The target was a glycosyltransferase family 4 protein from Burkholderiaceae: MLRLPEEVDVREKFHLSGRPYILAVSSASHHKNFRLVVEAIELLKATDYDVVIVGGGMPMLKAVQQASPDFVKRVGYVEDGDLKALFRQAACFVFPSLYEGFGLPPVEAMTLGCPVIASNLPSVREACGDAAIYFRPTSAAECGEAMMHVMHDSALRDRLRTQGFANVQRRSWRLTADRLLTEISPWLPQR

The starting antibody Fv, with heavy (HC) and light (LC) chains each numbered sequentially, was: VH: EVQLVQSGAEVKKPGASVKVSCKASGYNIKYGSIHWVRQAPGQGLEWIGYIRPFINKATYRRKFQGRVTMTADTSTSTVYMELSSLRSEDTAVYYCARHDILIGTYGTFEYWGQGTLVTVSS VL: DVQVTQSPSSLSASVGDRVTITCRSSQSIDDDGGFNDFSWYLHKPGKAPQLLIYEASRRASGVPDRFSGSGSGTDFTLTISSLQPEDFATYYCQQSGEHSSTFGQGTKVEIK

Computed backbone of the complex, before any changes:
Amino acid sequence: MLRLPEEVDVREKFHLSGRPYILAVSSASHHKNFRLVVEAIELLKATDYDVVIVGGGMPMLKAVQQASPDFVKRVGYVEDGDLKALFRQAACFVFPSLYEGFGLPPVEAMTLGCPVIASNLPSVREACGDAAIYFRPTSAAECGEAMMHVMHDSALRDRLRTQGFANVQRRSWRLTADRLLTEISPWLPQR
Amino acid sequence: EVQLVQSGAEVKKPGASVKVSCKASGYNIKYGSIHWVRQAPGQGLEWIGYIRPFINKATYRRKFQGRVTMTADTSTSTVYMELSSLRSEDTAVYYCARHDILIGTYGTFEYWGQGTLVTVSS
Amino acid sequence: DVQVTQSPSSLSASVGDRVTITCRSSQSIDDDGGFNDFSWYLHKPGKAPQLLIYEASRRASGVPDRFSGSGSGTDFTLTISSLQPEDFATYYCQQSGEHSSTFGQGTKVEIK
Repeated sequence: MLRLPEEVDVREKFHLSGRPYILAVSSASHHKNFRLVVEAIELLKATDYDVVIVGGGMPMLKAVQQASPDFVKRVGYVEDGDLKALFRQAACFVFPSLYEGFGLPPVEAMTLGCPVIASNLPSVREACGDAAIYFRPTSAAECGEAMMHVMHDSALRDRLRTQGFANVQRRSWRLTADRLLTEISPWLPQR
Repeated sequence: EVQLVQSGAEVKKPGASVKVSCKASGYNIKYGSIHWVRQAPGQGLEWIGYIRPFINKATYRRKFQGRVTMTADTSTSTVYMELSSLRSEDTAVYYCARHDILIGTYGTFEYWGQGTLVTVSS
Repeated sequence: DVQVTQSPSSLSASVGDRVTITCRSSQSIDDDGGFNDFSWYLHKPGKAPQLLIYEASRRASGVPDRFSGSGSGTDFTLTISSLQPEDFATYYCQQSGEHSSTFGQGTKVEIK
């Protein structure tokens, strides 16, 4: 995977470290269970990876940064190109949905080569198959365990990336970027 | 290769406590949970509870609440189960078991320790 | 607490017989958002239990294809299509979830 200039720019643009990172995206449409990610982050004692949070406006996001400032990077709303670059460079993406009819955001992450950790819901399992690591959407401990496991097992990340690409081929997601933007549009720059 | 190796057999008197160890190798124990299952003579398998070494937090079957304590030492890759106020009916083989995240949804055990016989007799 | 009733408690069979063991759970596997699993184990004295079936019907690695599992909801079945000498053991079903894991009481399969 060649590194394009714009992909390098997001680490500089958002003042990210050189450490691998977990990507989390806060959305109004999924805000009911984003607290699970916040709770999981509070359980983490990361010293060799970061958690990058896209989105804002939720009071709990400020508390997360204050409680764990060293490894939590809150980048706010980002433009489409920056969001895609964040997915492409992430070690994994965590999708903590509690209610979903279709698991499109995890599949879109897979198109960008991003390993996925997702809620164990029927629609999400149908969409992701063996290409994701699942946690109970009611268990912050399981979410944190999955985060730690994926971040400390490069062979698992490689397998998930490969299985993710295979999953995408089965689903023919040629327009996934547009769909992802629809699911996360509240996180893009306001106005 | 994942392996779980348990401490040796123990003989205890009623009212005492026993602490059984389970040392894991072939994976980092922070990445999942370790369950404890026992079998008394002539009886079936009985789940006791589990511990998440990541946060050193345990969940116990209600029957064992107040008598069982599970702990983890991630630096030695070892979990412990301590059962207190022992009774004769606690005589059993105690197993530790690990769930592989690639097998089943949750709580399906492909990897087991060899078992530890605990005998409670007066 | 989830309760799992396994039947029969014992059976006698000959090599080559088809054996069927059933389990019934007090709580559907689909409850609690589908976060439960159902599995089957073989257990011989002096040895640790051996996983046979998980997710109701999937064979664990190295398990011969004469073992099959089926069922959903509250009712589950283990079938051994042609009993072999090494299959004389006690069999346990298990329903597992976040807050509980319950084994059936076991079915002892004995040679006739």

All structures and effects of edits were inferred from predictions rather than measured.

## Step 1: HC 31 and 54

Changing HC Tyr31 to Arg and HC Phe54 to Trp gave a far poorer predicted binder. Both original rings had rested against the target's helical Met148, and Tyr31 had hydrogen-bonded to target His152. The variant could not be placed reliably, so the added charge, the added bulk or both may have been responsible.

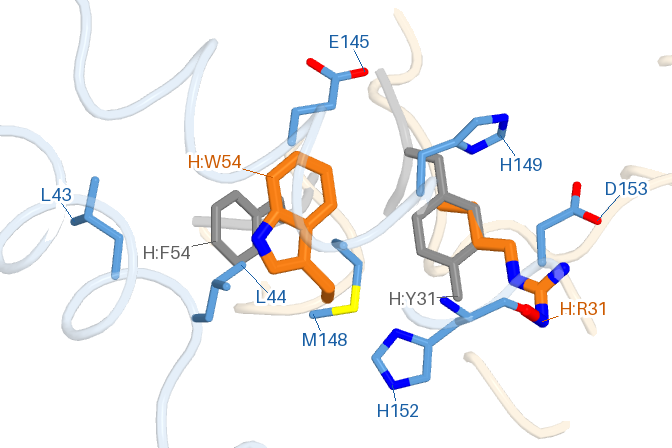
HC Tyr31 to Arg and Phe54 to Trp near Met148 and His152, with old side chains gray, new ones orange and target residues blue. The close-ups each come from a single predicted structure, whose polar contacts are dashed; the text goes by what most predictions agree on, which may be fewer bonds.

## Step 2: HC 103

HC Ile103 to Pro raised predicted affinity and became the running best. Isoleucine had made no consistent contact, whereas proline lay against target Tyr134. Proline restricts the backbone, so it may also have steadied CDR-H3 in a shape suited to this surface.

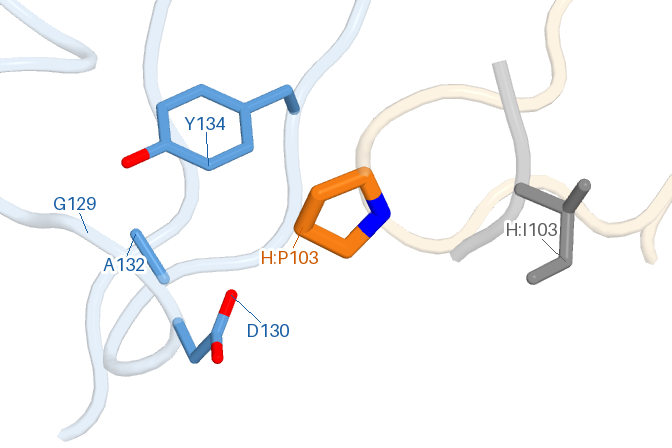
HC Ile103 to Pro near target Ala132 and Tyr134.

## Step 3: HC 105

HC Thr105 to Ser was computed to be unfavorable. Threonine had no regular partner, and serine only grazed target Arg125. Contacts shifted nearby, with HC Tyr106 losing its packing against target Arg136, so the missing methyl group may have helped shape the loop.

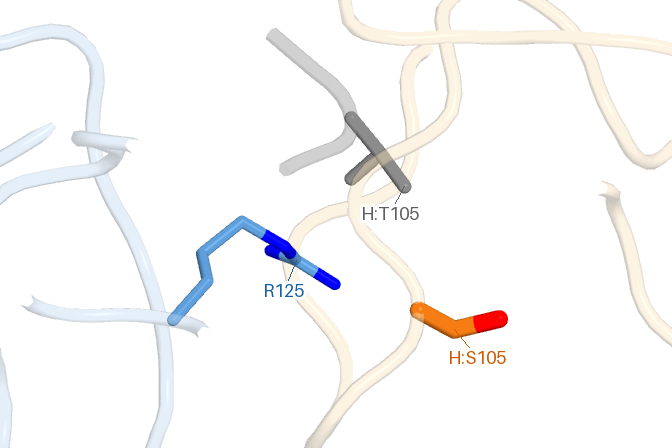
HC Thr105 to Ser beside target Arg125.

## Step 4: HC 31 and LC 35

With HC Tyr31 to Ala and LC Phe35 to Asn, predicted affinity was far lower. Alanine still touched target Met148 and His149. Asparagine gained a hydrogen bond to target Asn120 but gave up the ring's contacts with Pro137 and Thr138. New polar contacts apparently could not replace two broad aromatic surfaces.

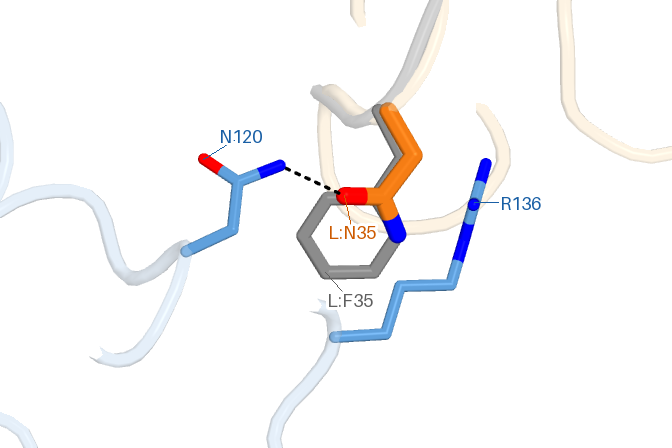
LC Phe35 to Asn near target Asn120 and Arg136.

## Step 5: HC 52 and 54

HC Arg52 to Ser with HC Phe54 to Ile was computed to be strongly unfavorable, and no dependable complex emerged. Arginine had formed salt bridges with target Glu142 and Glu145, while phenylalanine had covered a helical patch including Leu43, Gly144 and Met148. Losing either charge pairing or flat packing could explain the result.

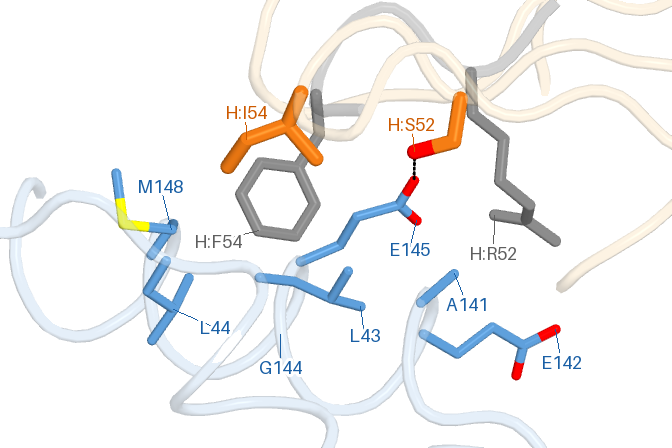
HC Arg52 to Ser and Phe54 to Ile near target Glu142, Glu145 and Met148.

## Step 6: LC 33

LC Gly33 to Tyr left predicted affinity essentially unchanged and was not kept. The ring reached target Leu98 and Thr138, where glycine had made no lasting contact, but HC Tyr106 lost its packing against target Glu142. The gains and losses may have cancelled.

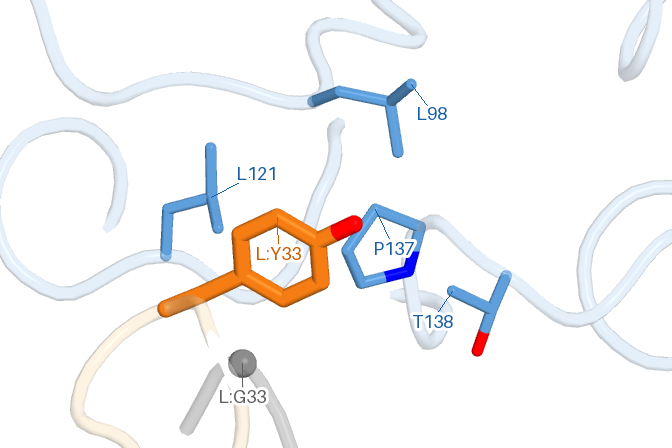
LC Gly33 to Tyr near target Leu98 and Thr138.

## Step 7: HC 31

HC Tyr31 to Ser made a poorer predicted binder. Tyrosine had spanned target Met148 and His149, while serine reached only His149. The decline came despite two new LC salt bridges, suggesting that the ring's coverage of this helix mattered.

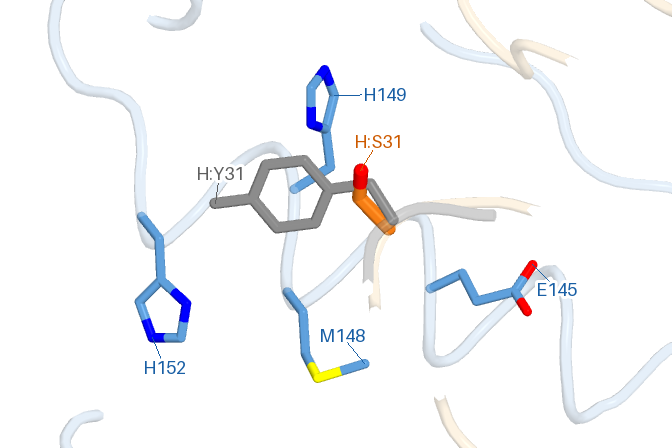
HC Tyr31 to Ser near target Met148 and His149.

## Step 8: HC 52 and 106

Predicted affinity was much lower after HC Arg52 to Asn and HC Tyr106 to Asn. Tyrosine had nestled among target Asn120, Phe135, Arg136 and Glu142, next to the salt bridges of HC Arg52. Short, neutral amides probably could not fill these roles, although the variant's placement was too uncertain to show this.

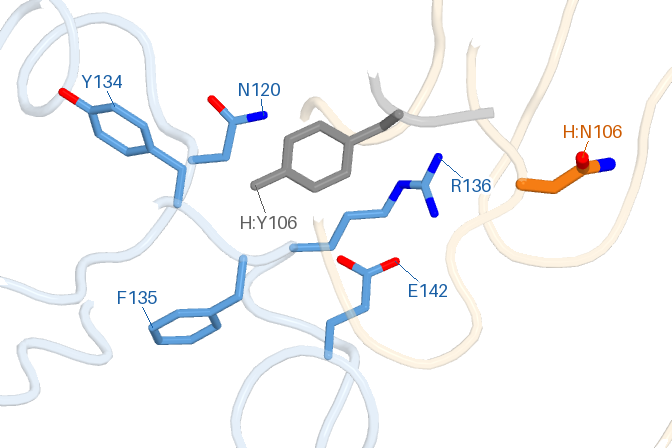
HC Tyr106 to Asn, overlaid on the earlier pose, near target Asn120, Phe135 and Arg136.

## Step 9: HC 32 and 100

HC Gly32 to Ser with HC Asp100 to Gln gave a better predicted binder, and both joined Pro103 in the running best. Their own contacts did not explain this: before and after, position 32 only brushed target Glu145 and position 100 had no stable partner. The effect may have been indirect, since HC Tyr31 regained target His152 and HC Pro103 reached target Leu156 and Arg159.

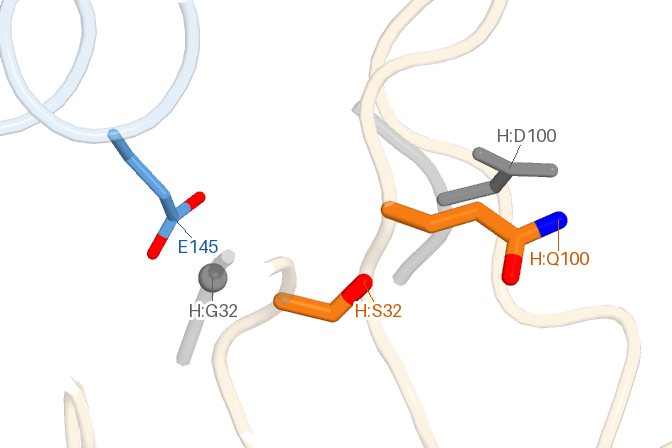
HC Gly32 to Ser and Asp100 to Gln, with target Glu145.

## Step 10: HC 54 and 103

Together, HC Phe54 to Tyr and HC Pro103 to Leu were computed to be highly unfavorable, leaving no credible binding position. Phenylalanine had lain over target Gly144, Glu145 and Met148, and proline against Ile133, Leu156, Arg159 and Leu160. A hydroxyl may have crowded the first site, or leucine may have loosened the loop at the second.

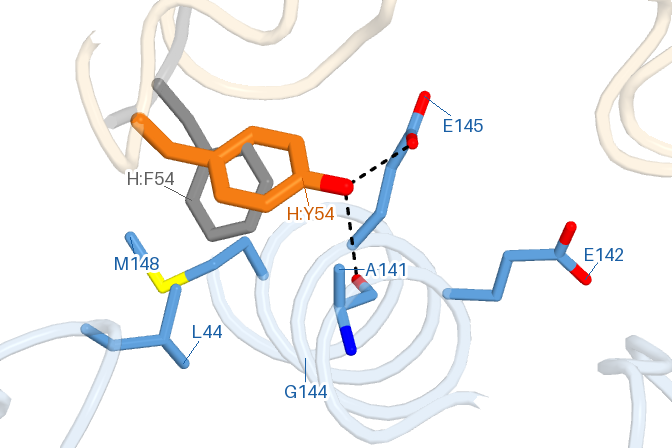
HC Phe54 to Tyr near target Gly144, Glu145 and Met148.

## Step 11: LC 34 and 96

LC Gly34 to Tyr and LC Ser96 to Glu lowered predicted affinity. Tyrosine added packing against target Leu121, Pro137 and Thr138. Glutamate, despite its complementary charge, scarcely met target Arg136, with which serine had made a backbone hydrogen bond. That loss, or disturbed HC packing, may have outweighed the gains.

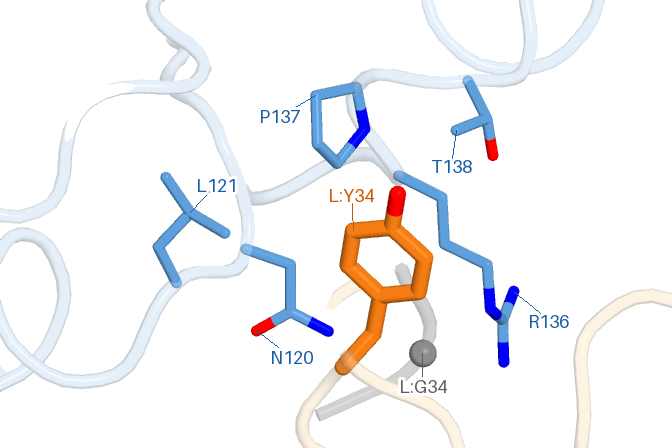
LC Gly34 to Tyr near target Leu121, Pro137 and Thr138.

## Step 12: HC 99 and 103

HC His99 to Asn with HC Pro103 to Leu produced a much poorer predicted binder. Neither residue at 99 consistently touched the target. Leucine left proline's largely nonpolar patch and only skimmed target Tyr134, while HC Gly104 lost its backbone pairing with target Ala132. Either edit could have reshaped the loop.

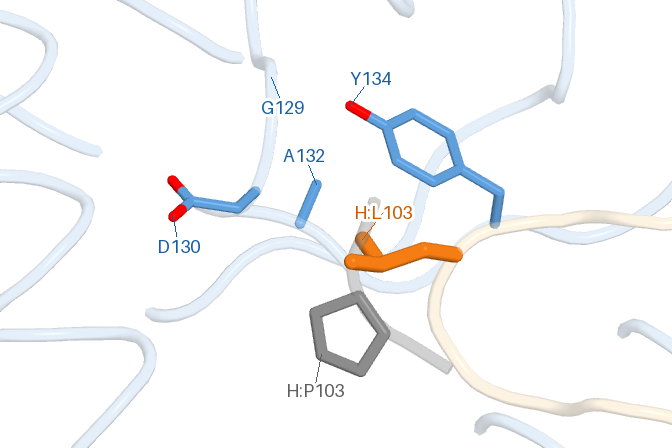
HC Pro103 to Leu near target Ala132 and Tyr134.

## Step 13: LC 35 and 37

Changing LC Phe35 to His and LC Asp37 to Ile was computed to be unfavorable. Histidine hydrogen-bonded to target Arg136 but abandoned phenylalanine's packing against Asn120, Pro122 and Arg125. Isoleucine removed a salt bridge to Arg136, and LC Asp32 lost another. A new bridge from LC Glu98 apparently did not compensate.

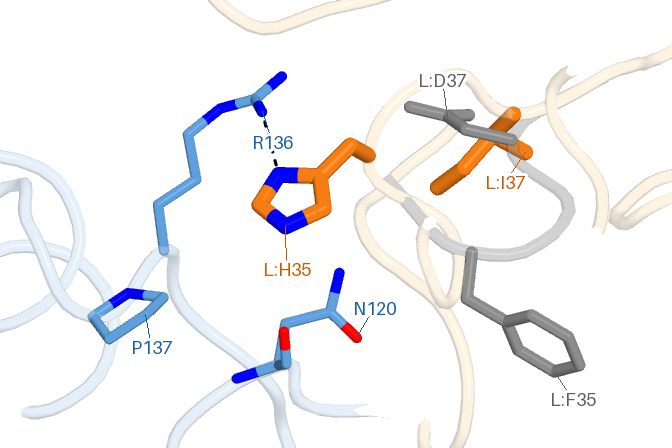
LC Phe35 to His and Asp37 to Ile near target Asn120 and Arg136.

## Step 14: HC 106

After HC Tyr106 to Arg, predicted affinity was lower. Arginine kept most of the packing and formed a salt bridge with target Glu142, but HC Arg52 lost its own bridge there. The new charge also sat near target Arg136, formerly tyrosine's hydrogen-bond partner, so repulsion probably contributed.

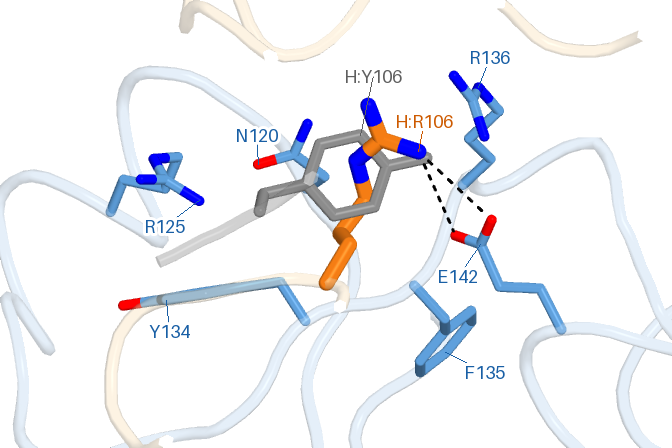
HC Tyr106 to Arg near target Arg136 and Glu142.

## Step 15: HC 31 and 103

Combining HC Tyr31 to Ser with HC Pro103 to Leu gave a far poorer predicted binder. The antibody shifted, and serine retained only target His149. Leucine traded proline's packing for a backbone hydrogen bond to target Arg125, and HC Gly104 lost both its hydrogen bonds. Two anchors seem to have weakened at once.

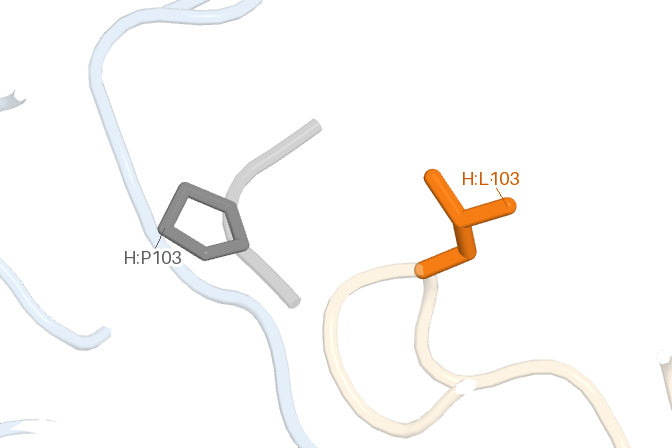
HC Pro103 to Leu, with no target residue near enough to draw.

## Step 16: HC 52 and 106

HC Arg52 to Asn with HC Tyr106 to Asp was computed to be severely unfavorable, and the complex could not be modelled with confidence. Both original side chains had bonded to target Glu142. Removing a positive charge and adding a negative one plausibly clashed with this acidic stretch of helix.

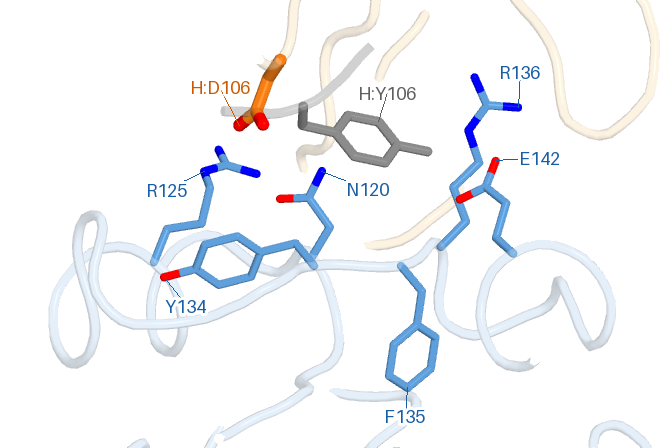
HC Tyr106 to Asp near target Arg136 and Glu142.

## Step 17: HC 52 and 106

HC Arg52 to Tyr with HC Tyr106 to Arg lowered predicted affinity. Tyr52 replaced two salt bridges with packing and a hydrogen bond at target Glu145. Arg106 paired with target Glu142 but lay near the like charges of Arg125 and Arg136. Large side chains may have preserved a complex that short ones could not.

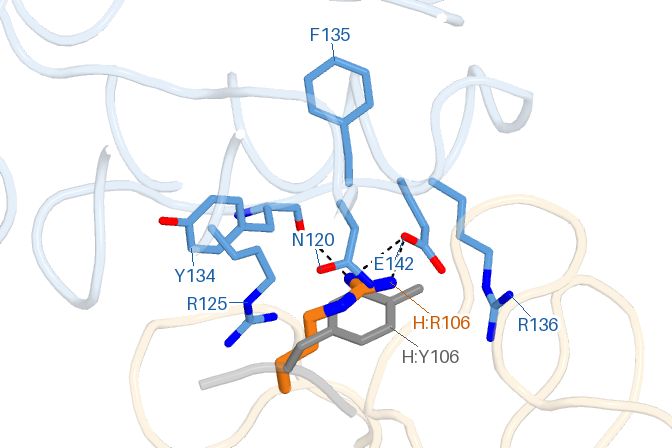
HC Tyr106 to Arg among target Arg125, Arg136 and Glu142.

## What the predictions favored

The overall best design, a far better predicted binder than the start, carried HC Gly32 to Ser, Asp100 to Gln and Ile103 to Pro: VH: EVQLVQSGAEVKKPGASVKVSCKASGYNIKYSSIHWVRQAPGQGLEWIGYIRPFINKATYRRKFQGRVTMTADTSTSTVYMELSSLRSEDTAVYYCARHQILPGTYGTFEYWGQGTLVTVSS VL: DVQVTQSPSSLSASVGDRVTITCRSSQSIDDDGGFNDFSWYLHKPGKAPQLLIYEASRRASGVPDRFSGSGSGTDFTLTISSLQPEDFATYYCQQSGEHSSTFGQGTKVEIK

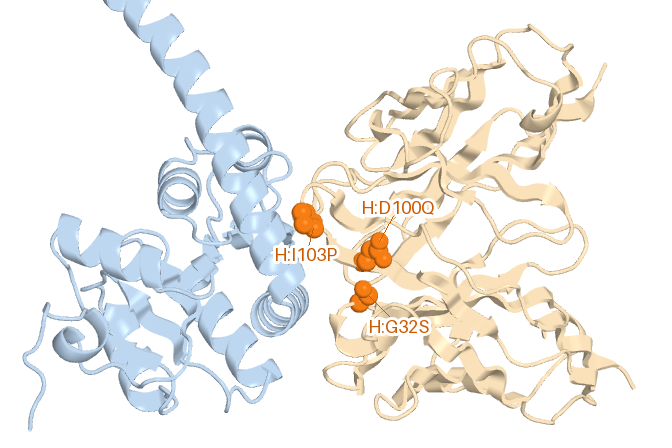
The whole final complex, with the target pale blue, the binder pale orange and side chains that differ from the start as orange spheres.

The predictions favored aromatic rings at HC 31 and 54 around target Met148, and arginine at HC 52 opposite target Glu142 and Glu145. In CDR-H3, they favored proline at 103 against the target's Ile133, Leu156 and Leu160 patch, and tyrosine at 106, a neutral ring able to hydrogen-bond to both target Arg136 and Glu142. LC Phe35 supplied further packing, while LC Asp32 and Asp37 paired with target Arg136. HC Ser32 and Gln100 helped as a pair, probably indirectly.

Among these positions, only HC 31, 103 and 106 were edited alone, so the other preferences were less certain. The predictions argued against shrinking the contacting rings, placing a charge at HC 106, or disturbing CDR-H3 even where it scarcely met the target. Extra tyrosines in CDR-L1 added contacts without a predicted gain.